# Nanobody design against ketohydroxyglutarate aldolase

The target is ketohydroxyglutarate aldolase from Actinophytocola xanthii.

Target sequence: MERVTVTIEDGADFSTVVEALRRAGFTVAEPLETLGVVTGTVERDALASLSAVPGVSDVERQYEIQLPPPDAPVQ

Starting nanobody, numbered sequentially rather than by an antibody scheme: QVQLQESGGGLVQPGGSLRLSCAASGLFSTILLMGWFRQAPGKEREFVAMILVRYGRTDYADSVKGRFTISRDNGKNTVYLQMDSLKPEDTAVYYCAALPRGLPSSFGEEGFASWGQGTQVTVSS

Co-folded model of the target and the binder:
């Protein structure tokens, strides 16, 4: 399962696009309709299908793990 | 992890203007939303404005629409709150806050994981 943030186009109907995302395999975690954003999860092999949903502006995988900073040495 | 530092608070006459700044340090790329909240004496802290950091989309509390503008400077990891037409009821401590890109449990105040120390804004009548 991939954690993703989906940005919905201005002027698109938020609930209609979210329902289409669900049909494409998206599980909604938290919607933010006022900013046109919804977070959730999708299977890795269905990730590309989310971008094809009408009304989707962008699909971005969320950052959970960062490389250690340069000042955190590991021997 | 992100550390936030507000600046720009002060004393101003009604009808005046102030610009607040919130500088973010640490892993700025981990921030989904930045926002401003305020707390007047004896009142609960309330939402003022927020910005979707990557795309610049904004939302405002009804009480400040048309008077306050949130913006960002991508090059400086800084968010601003331009406050115009200030009123005595805008007197409060203003807090900058950040909501991380992880799966948030809420987009409300409780979902904001990083907070500044606050800056006082006083609008004297």
């Amino acid at each position: 399962m991939e954690r993703v943030t989906v940005t919905i186009e201005d002027g698109a109907d938020f609930s209609t696009v979210v329902e289409a995302l669900r049909r494409a395999g998206f599980t909604v975690a938290e919607p933010l309709e006022t900013l046109g954003v919804v977070t959730g999860t999708v299977e890795r092999d269905a990730l590309a299908s989310l971008s094809a949903v009408p009304g989707v502006s962008d699909v971005e995988r969320q950052y959970e793990i960062q490389l250690p900073p340069p000042d955190a040495p590991v021997q | 992890q992100v550390q936030l530092q507000e600046s720009g608070g002060g004393l101003v006459q009604p009808g005046g203007s102030l610009r607040l700044s919130c500088a973010a340090s640490g892993l700025f790329s981990t921030i989904l939303l930045m926002g401003w909240f305020r707390q007047a004496p004896g009142k609960e802290r309330e939402f003022v404005a927020m910005i979707l950091v990557r795309y610049g989309r904004t939302d405002y509390a009804d009480s400040v629409k048309g008077r306050f503008t949130i913006s960002r400077d991508n090059g400086k990891n800084t968010v601003y709150l331009q406050m115009d037409s200030l009123k005595p009821e805008d007197t409060a401590v203003y807090y900058c806050a950040a909501l991380p890109r992880g799966l948030p449990s809420s987009f409300g105040e409780e979902g904001f994981a990083s907070w500044g120390q606050g800056t006082q804004v006083t609008v004297s009548s």

All structures and changes in binding described here are predictions, not measurements.

## 1. Pro104Val and Ser105Thr

In the binder's CDR3 loop, Pro104 grazes target Glu30 and Thr39, while Ser105 just reaches Glu30. With Pro104Val and Ser105Thr, predicted target engagement improves over the starting design, making this mutant the current lead.

Val104 rests against target Thr39 and Gln62, and its backbone hydrogen-bonds to target Arg3. Binder Gly102 gains a backbone-to-backbone hydrogen bond with target Tyr63, while Thr105 stays peripheral. Removing the rigid proline may let the loop settle closer.

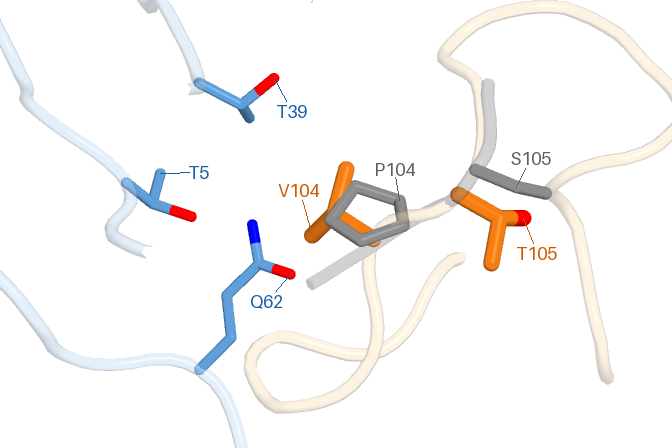
Pro104Val and Ser105Thr near target Thr39 and Gln62, with old side chains gray, new ones orange and target residues blue. Each close-up shows one of several predicted models, with close polar atoms joined by dashes; the description keeps to bonds found in a majority of the models.

## 2. Thr30Ser and Val104Pro

Thr30Ser changes a CDR1 residue with no lasting target contact, and Val104Pro removes the valine lying against target Thr39 and Gln62. The binder bearing both is predicted to stick less well than the current lead.

Pro104 holds no steady contact, and the bond from binder Gly102 to target Tyr63 disappears. Since Thr105 is still present, valine probably drove the earlier gain, though the CDR1 swap clouds the comparison.

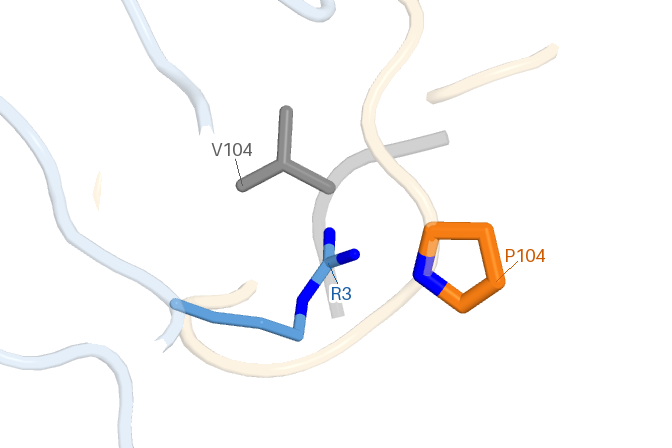
Val104Pro, shown with target Arg3.

## 3. Leu33Pro and Phe107Lys

Leu33Pro alters a CDR1 residue that brushes target Leu32 and Leu35. Phe107Lys replaces a CDR3 ring seated on target Glu30, Pro31, Leu32, Val37 and Thr39. In silico, the pair should lower affinity sharply, so the current lead stays.

The mutant cannot be placed reliably on the target. Lysine probably suits this partly nonpolar patch poorly despite the nearby glutamate, and proline may also distort CDR1.

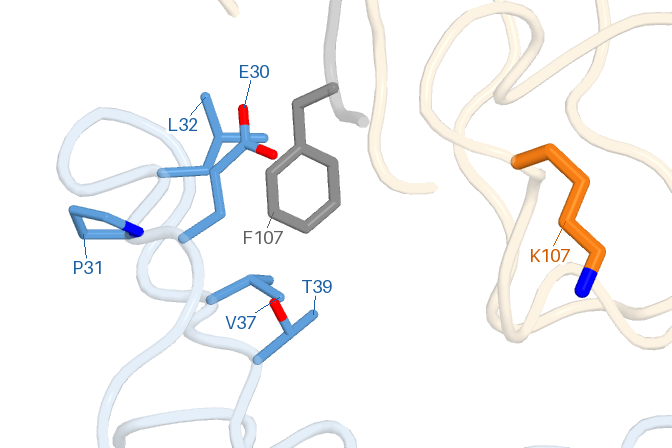
Phe107Lys overlaid on the earlier pose, beside target Pro31, Leu32 and Val37.

## 4. Leu52Ile, Gly102Leu and Ser106Lys

Leu52Ile reshapes the CDR2 side chain resting on target Val37. In CDR3, Gly102Leu enlarges the backbone partner of target Tyr63, and Ser106Lys adds charge at a slight contact with target Glu30. This variant's computed affinity seems far lower than the current lead's, and it is dropped.

No dependable pose emerges. Leucine at 102 may crowd the backbone pairing, but the other swaps could also contribute.

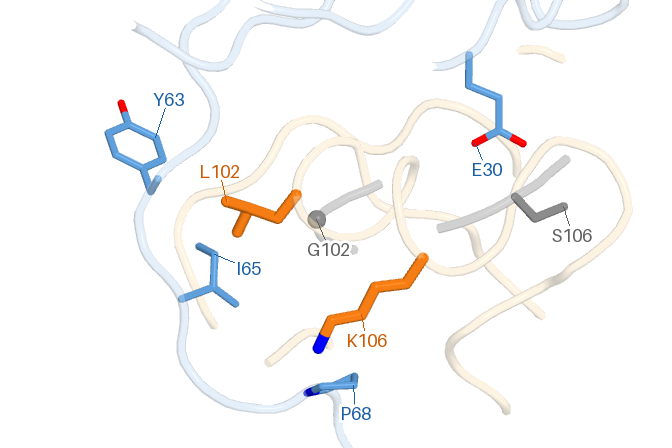
Gly102Leu and Ser106Lys with target Glu30, Tyr63 and Ile65.

## 5. Asp59Gln and Phe107His

Asp59Gln changes a CDR2 residue that hydrogen-bonds to target Thr34 and leans on Thr34 and Leu35. Phe107His changes the ring covering target Pro31, Leu32 and Val37. Their predicted effect is a large drop in engagement relative to the current lead.

The binding geometry is uncertain. Histidine is aromatic but smaller and more polar than phenylalanine, so it may cover the patch poorly. Glutamine could also be too long to keep the hydrogen bond.

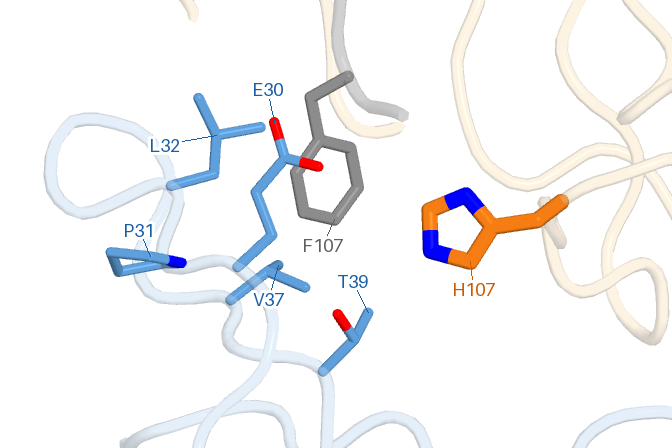
Phe107His overlaid on the earlier pose, near target Glu30, Leu32 and Val37.

## 6. Leu52Val and Thr58Trp

Both swaps fall in CDR2: Leu52Val shortens the side chain on target Val37, and Thr58Trp enlarges one that skims target Leu35. The binder bearing them is expected to stick far less well than the current lead.

With no trustworthy pose, the cause is open. Valine may fall short of the target surface, or tryptophan may be too bulky for its surroundings.

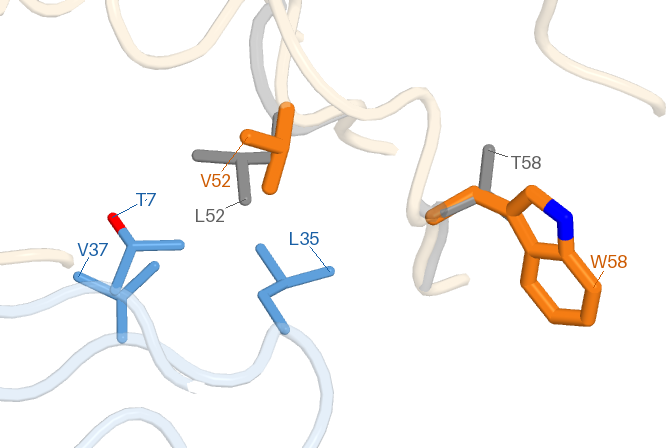
Leu52Val and Thr58Trp with target Leu35 and Val37.

## 7. Leu52His, Arg57Tyr and Gly102Val

Binder Arg57, in CDR2, hydrogen-bonds to the backbone of target Ile8 and Leu35 and lies against Asp10. Arg57Tyr comes with Leu52His and Gly102Val, at the contacts with target Val37 and Tyr63. In silico, these swaps should leave affinity far below the current lead's.

New contacts cannot be assigned. Each swap has a plausible cost: tyrosine lacks arginine's multiple hydrogen-bond donors, histidine makes a nonpolar contact polar, and valine restricts the backbone.

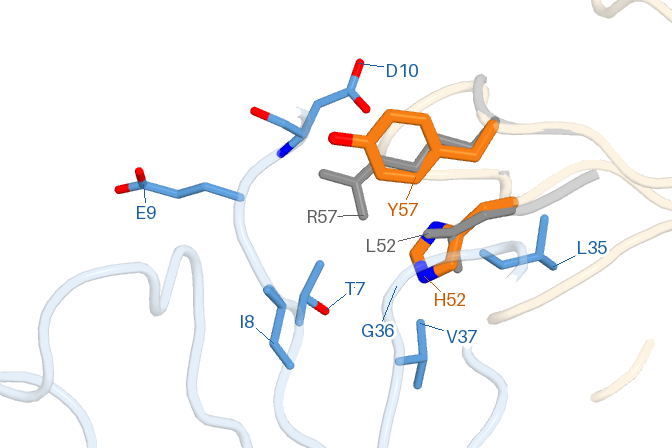
Arg57Tyr and Leu52His overlaid on the earlier pose, near target Ile8, Asp10, Leu35 and Val37.

## 8. Leu27Ile, Arg57Gly, Gly102Tyr and Phe107Asp

Leu27Ile affects a CDR1 residue without a stable contact. Arg57Gly removes the side chain bonded to target Ile8 and Leu35, Gly102Tyr adds a ring by target Tyr63, and Phe107Asp puts an acid on the patch around target Leu32. The mutant's predicted affinity appears much lower than the current lead's.

It finds no convincing pose, perhaps because several anchors change at once. Target Glu30 could also repel the new aspartate.

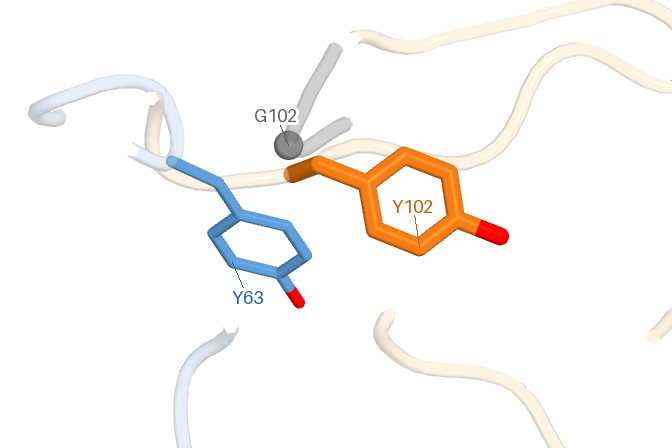
Gly102Tyr overlaid on the earlier pose, beside target Tyr63.

## 9. Leu32Arg, Leu52Asn, Val53Ile and Val104Ala

Leu32Arg changes a CDR1 residue that grazes target Thr5, and Val53Ile a CDR2 residue with no regular contact. Leu52Asn and Val104Ala replace side chains on target Val37 and on target Thr39 and Gln62, respectively. Modelled engagement is greatly reduced relative to the current lead.

The complex is too uncertain to interpret. Lost nonpolar packing at binder positions 52 and 104 is a reasonable guess.

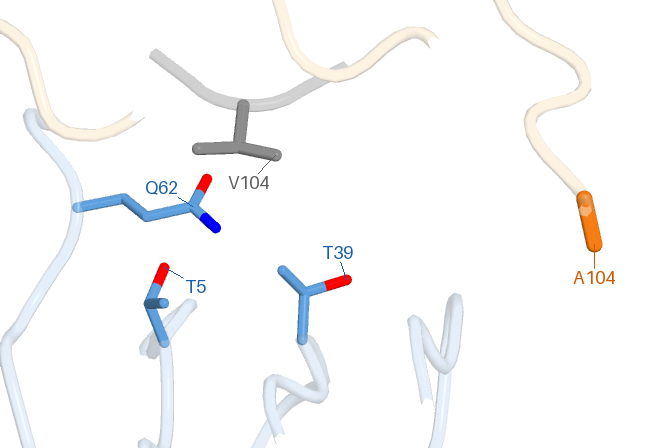
Val104Ala overlaid on the earlier pose, near target Thr39 and Gln62.

## 10. Leu32Pro, Arg101His and Thr105Pro

Arg101His replaces the CDR3 residue that forms a salt bridge with target Glu60. Leu32Pro and Thr105Pro alter faint contacts with target Thr5 and Glu30. This binder is predicted to stick much more weakly than the current lead.

No clear placement results. Histidine, shorter and mostly neutral, is unlikely to preserve the salt bridge, and either proline could bend its loop unfavorably.

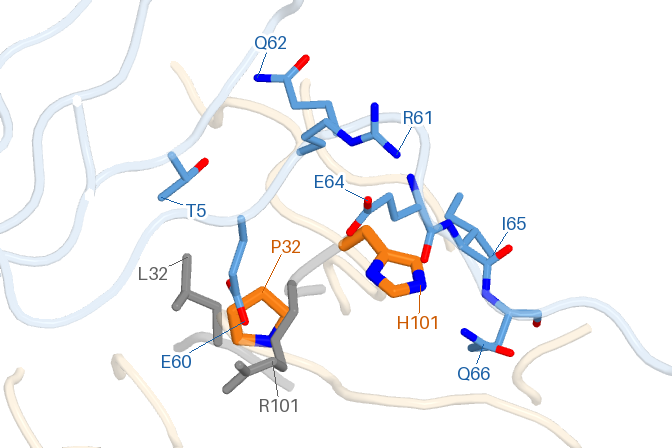
Arg101His and Leu32Pro with target Thr5, Glu60 and Gln62.

## 11. Tyr55Phe, Arg57Glu, Gly102Val and Ser106His

In CDR2, Tyr55Phe takes the hydroxyl off a ring lying on target Thr7, and Arg57Glu reverses the charge beside target Asp10. Gly102Val and Ser106His change residues by target Tyr63 and Glu30. In silico, the set should lower affinity steeply, leaving the current lead in place.

There is no reliable pose to inspect. Glutamate may be repelled by target Asp10, and valine may again disturb the CDR3 backbone.

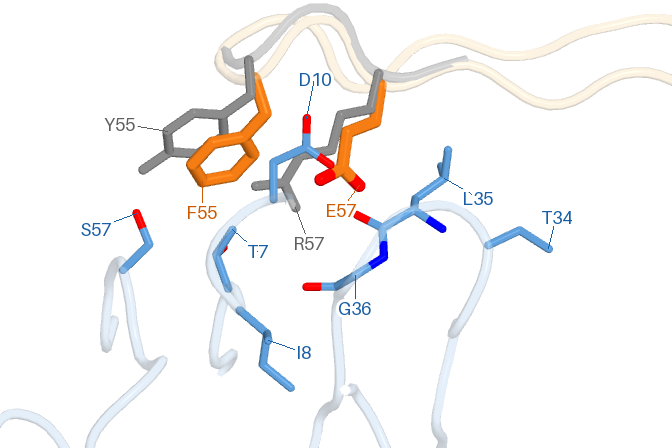
Arg57Glu and Tyr55Phe overlaid on the earlier pose, near target Thr7, Ile8 and Asp10.

## 12. Phe28Leu and Leu103Arg

Phe28Leu in CDR1 and Leu103Arg in CDR3 replace residues with no steady target contact in the current lead. This variant's computed affinity seems higher, and it becomes the current lead.

Leu28 stays out of contact, while Arg103 only brushes target Gln62 and Tyr63. Positive charge may suit this acidic target, but the contacts do not explain the gain.

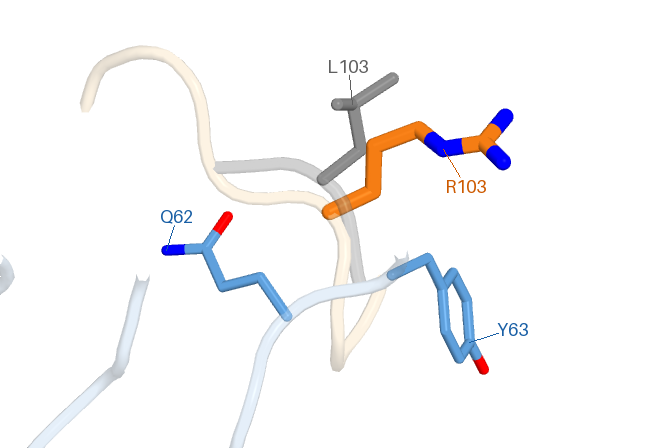
Leu103Arg beside target Gln62 and Tyr63.

## 13. Leu33Arg and Tyr55Phe

Leu33Arg puts a charge where the binder lightly meets target Leu32 and Leu35, and Tyr55Phe alters the ring on target Thr7. The predicted effect on engagement is a large loss relative to the current lead.

The mutant has no well-defined pose. Arginine probably fits badly beside the target's leucines, although a cost from the missing hydroxyl cannot be excluded.

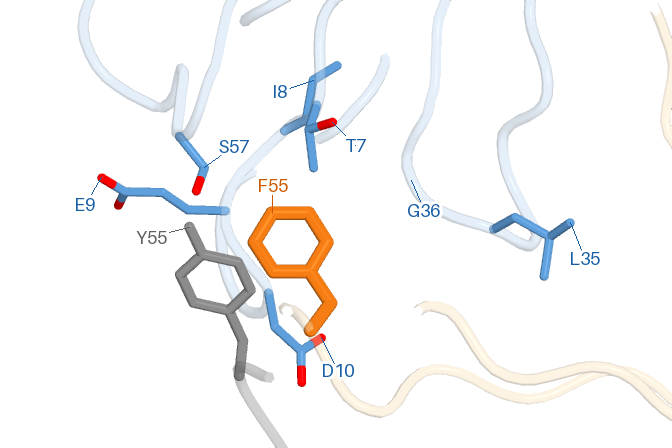
Tyr55Phe with target Thr7, Ile8 and Ser57.

## 14. Leu33Ile, Leu99Ile and Gly108Lys

Leu33Ile reshapes the light contact with target Leu32 and Leu35. In CDR3, Leu99Ile changes a residue without a steady contact, and Gly108Lys one that just reaches target Glu30. The binder bearing them is predicted to stick better than the current lead and replaces it.

Ile33 now nestles against target Leu35, and Lys108 forms a salt bridge with target Glu30, although binder Asp59 loses its packing on Leu35. Both new contacts plausibly help, but their shares are unknown.

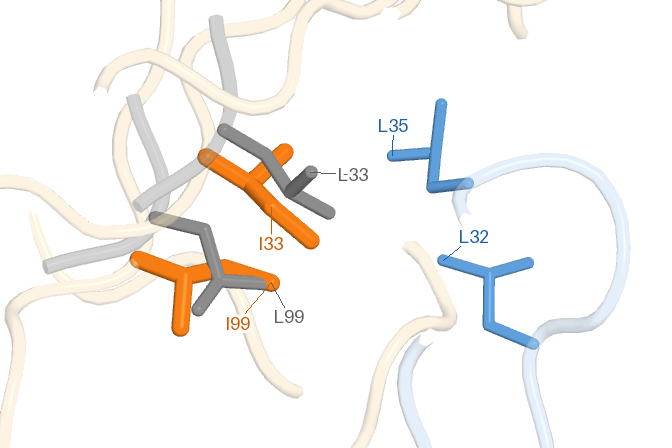
Leu33Ile and Leu99Ile with target Leu32 and Leu35.

## 15. Leu52Phe, Tyr55Glu, Thr58Ile and Arg101Gln

Leu52Phe enlarges a side chain now resting on target Leu35 and Val37. Tyr55Glu replaces the ring on target Thr7, Thr58Ile alters a slight contact with target Thr34 and Leu35, and Arg101Gln neutralizes the partner of target Asp58 and Glu60. In silico, affinity should fall far below the current lead's.

No pose is credible. Losing the salt bridges and overfilling position 52 are both possible causes.

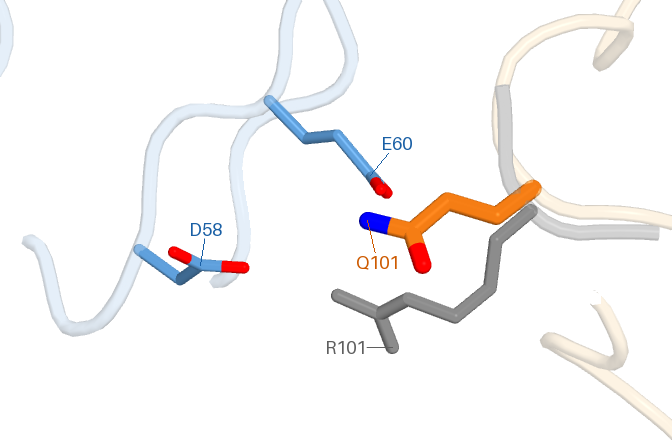
Arg101Gln overlaid on the earlier pose, beside target Asp58 and Glu60.

## 16. Met34Ala, Arg54Ser, Tyr55Asp and Ala113Ile

In CDR2, Arg54Ser removes a salt bridge with target Asp58, and Tyr55Asp replaces the ring on target Thr7. Met34Ala in CDR1 and Ala113Ile in CDR3 change residues without stable contacts. The mutant's predicted affinity appears higher than the current lead's, so all these swaps carry forward.

None of the new residues holds a target contact. Elsewhere, binder Gly102 gains a backbone hydrogen bond to target Glu60, Phe107 reaches target Val38, and Val104 shifts its packing from target Thr39 to Gln62. Smaller CDR2 side chains may let CDR3 seat better, though no single swap can be credited.

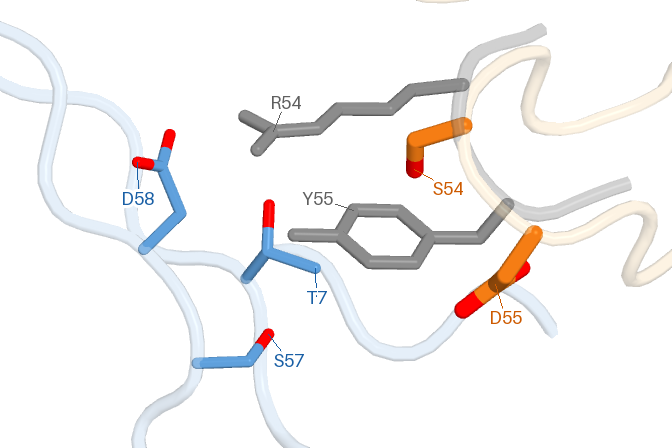
Tyr55Asp and Arg54Ser with target Thr7, Ser57 and Asp58.

## 17. Leu52Thr and Phe107Asn

Leu52Thr changes the residue on target Leu35 and Val37. Phe107Asn replaces the ring spanning target Glu30 to Leu32 and Val37 to Thr39. Computed engagement is sharply reduced relative to the current lead, and neither swap is kept.

The binder's position is unresolved. These smaller, polar side chains probably leave the target's nonpolar surface poorly covered.

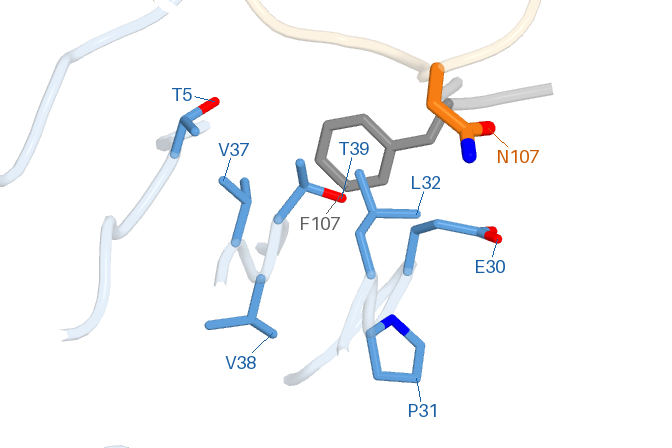
Phe107Asn with target Pro31, Leu32, Val37 and Val38.

## What the predictions favor

Mutant 16 is the best design overall, combining the swaps of mutants 1, 12, 14 and 16. It is predicted to bind far better than the start, with a confidently modelled interface.

Final sequence: QVQLQESGGGLVQPGGSLRLSCAASGLLSTILIAGWFRQAPGKEREFVAMILVSDGRTDYADSVKGRFTISRDNGKNTVYLQMDSLKPEDTAVYYCAAIPRGRVTSFKEEGFISWGQGTQVTVSS

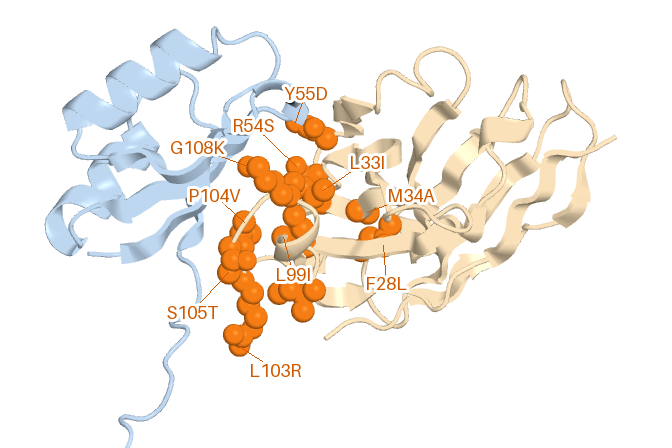
The final complex, with the target pale blue, the binder pale orange and side chains that differ from the start as orange spheres.

The predictions favor a nonpolar center. Binder Phe107 covers the patch around target Pro31, Leu32 and Val37, while binder Ile33, Met50 and Leu52 gather around target Leu35.

Around this center, they favor positive side chains facing the target's acids: Arg101 at target Asp58 and Glu60, Lys108 at target Glu30, and Arg57 by target Asp10, where it also bonds to the backbone of target Ile8. The short polar residues Asp59 and Ser106 add hydrogen bonds to target Thr34 and Glu30. In CDR3, Gly102, Arg103 and Val104 offer their backbone to target Glu60, Gln62 and Tyr63, an arrangement that seems to prefer glycine at 102 and valine over proline at 104. Not every contact is needed, since the best design gives up those of binder Arg54 and Tyr55.

Because swaps always come in groups, the cautions are inferences. The predictions argue against polar or charged residues at binder position 107, proline or arginine at 33, bulk at 102, and replacing Leu52, Arg57 or Arg101.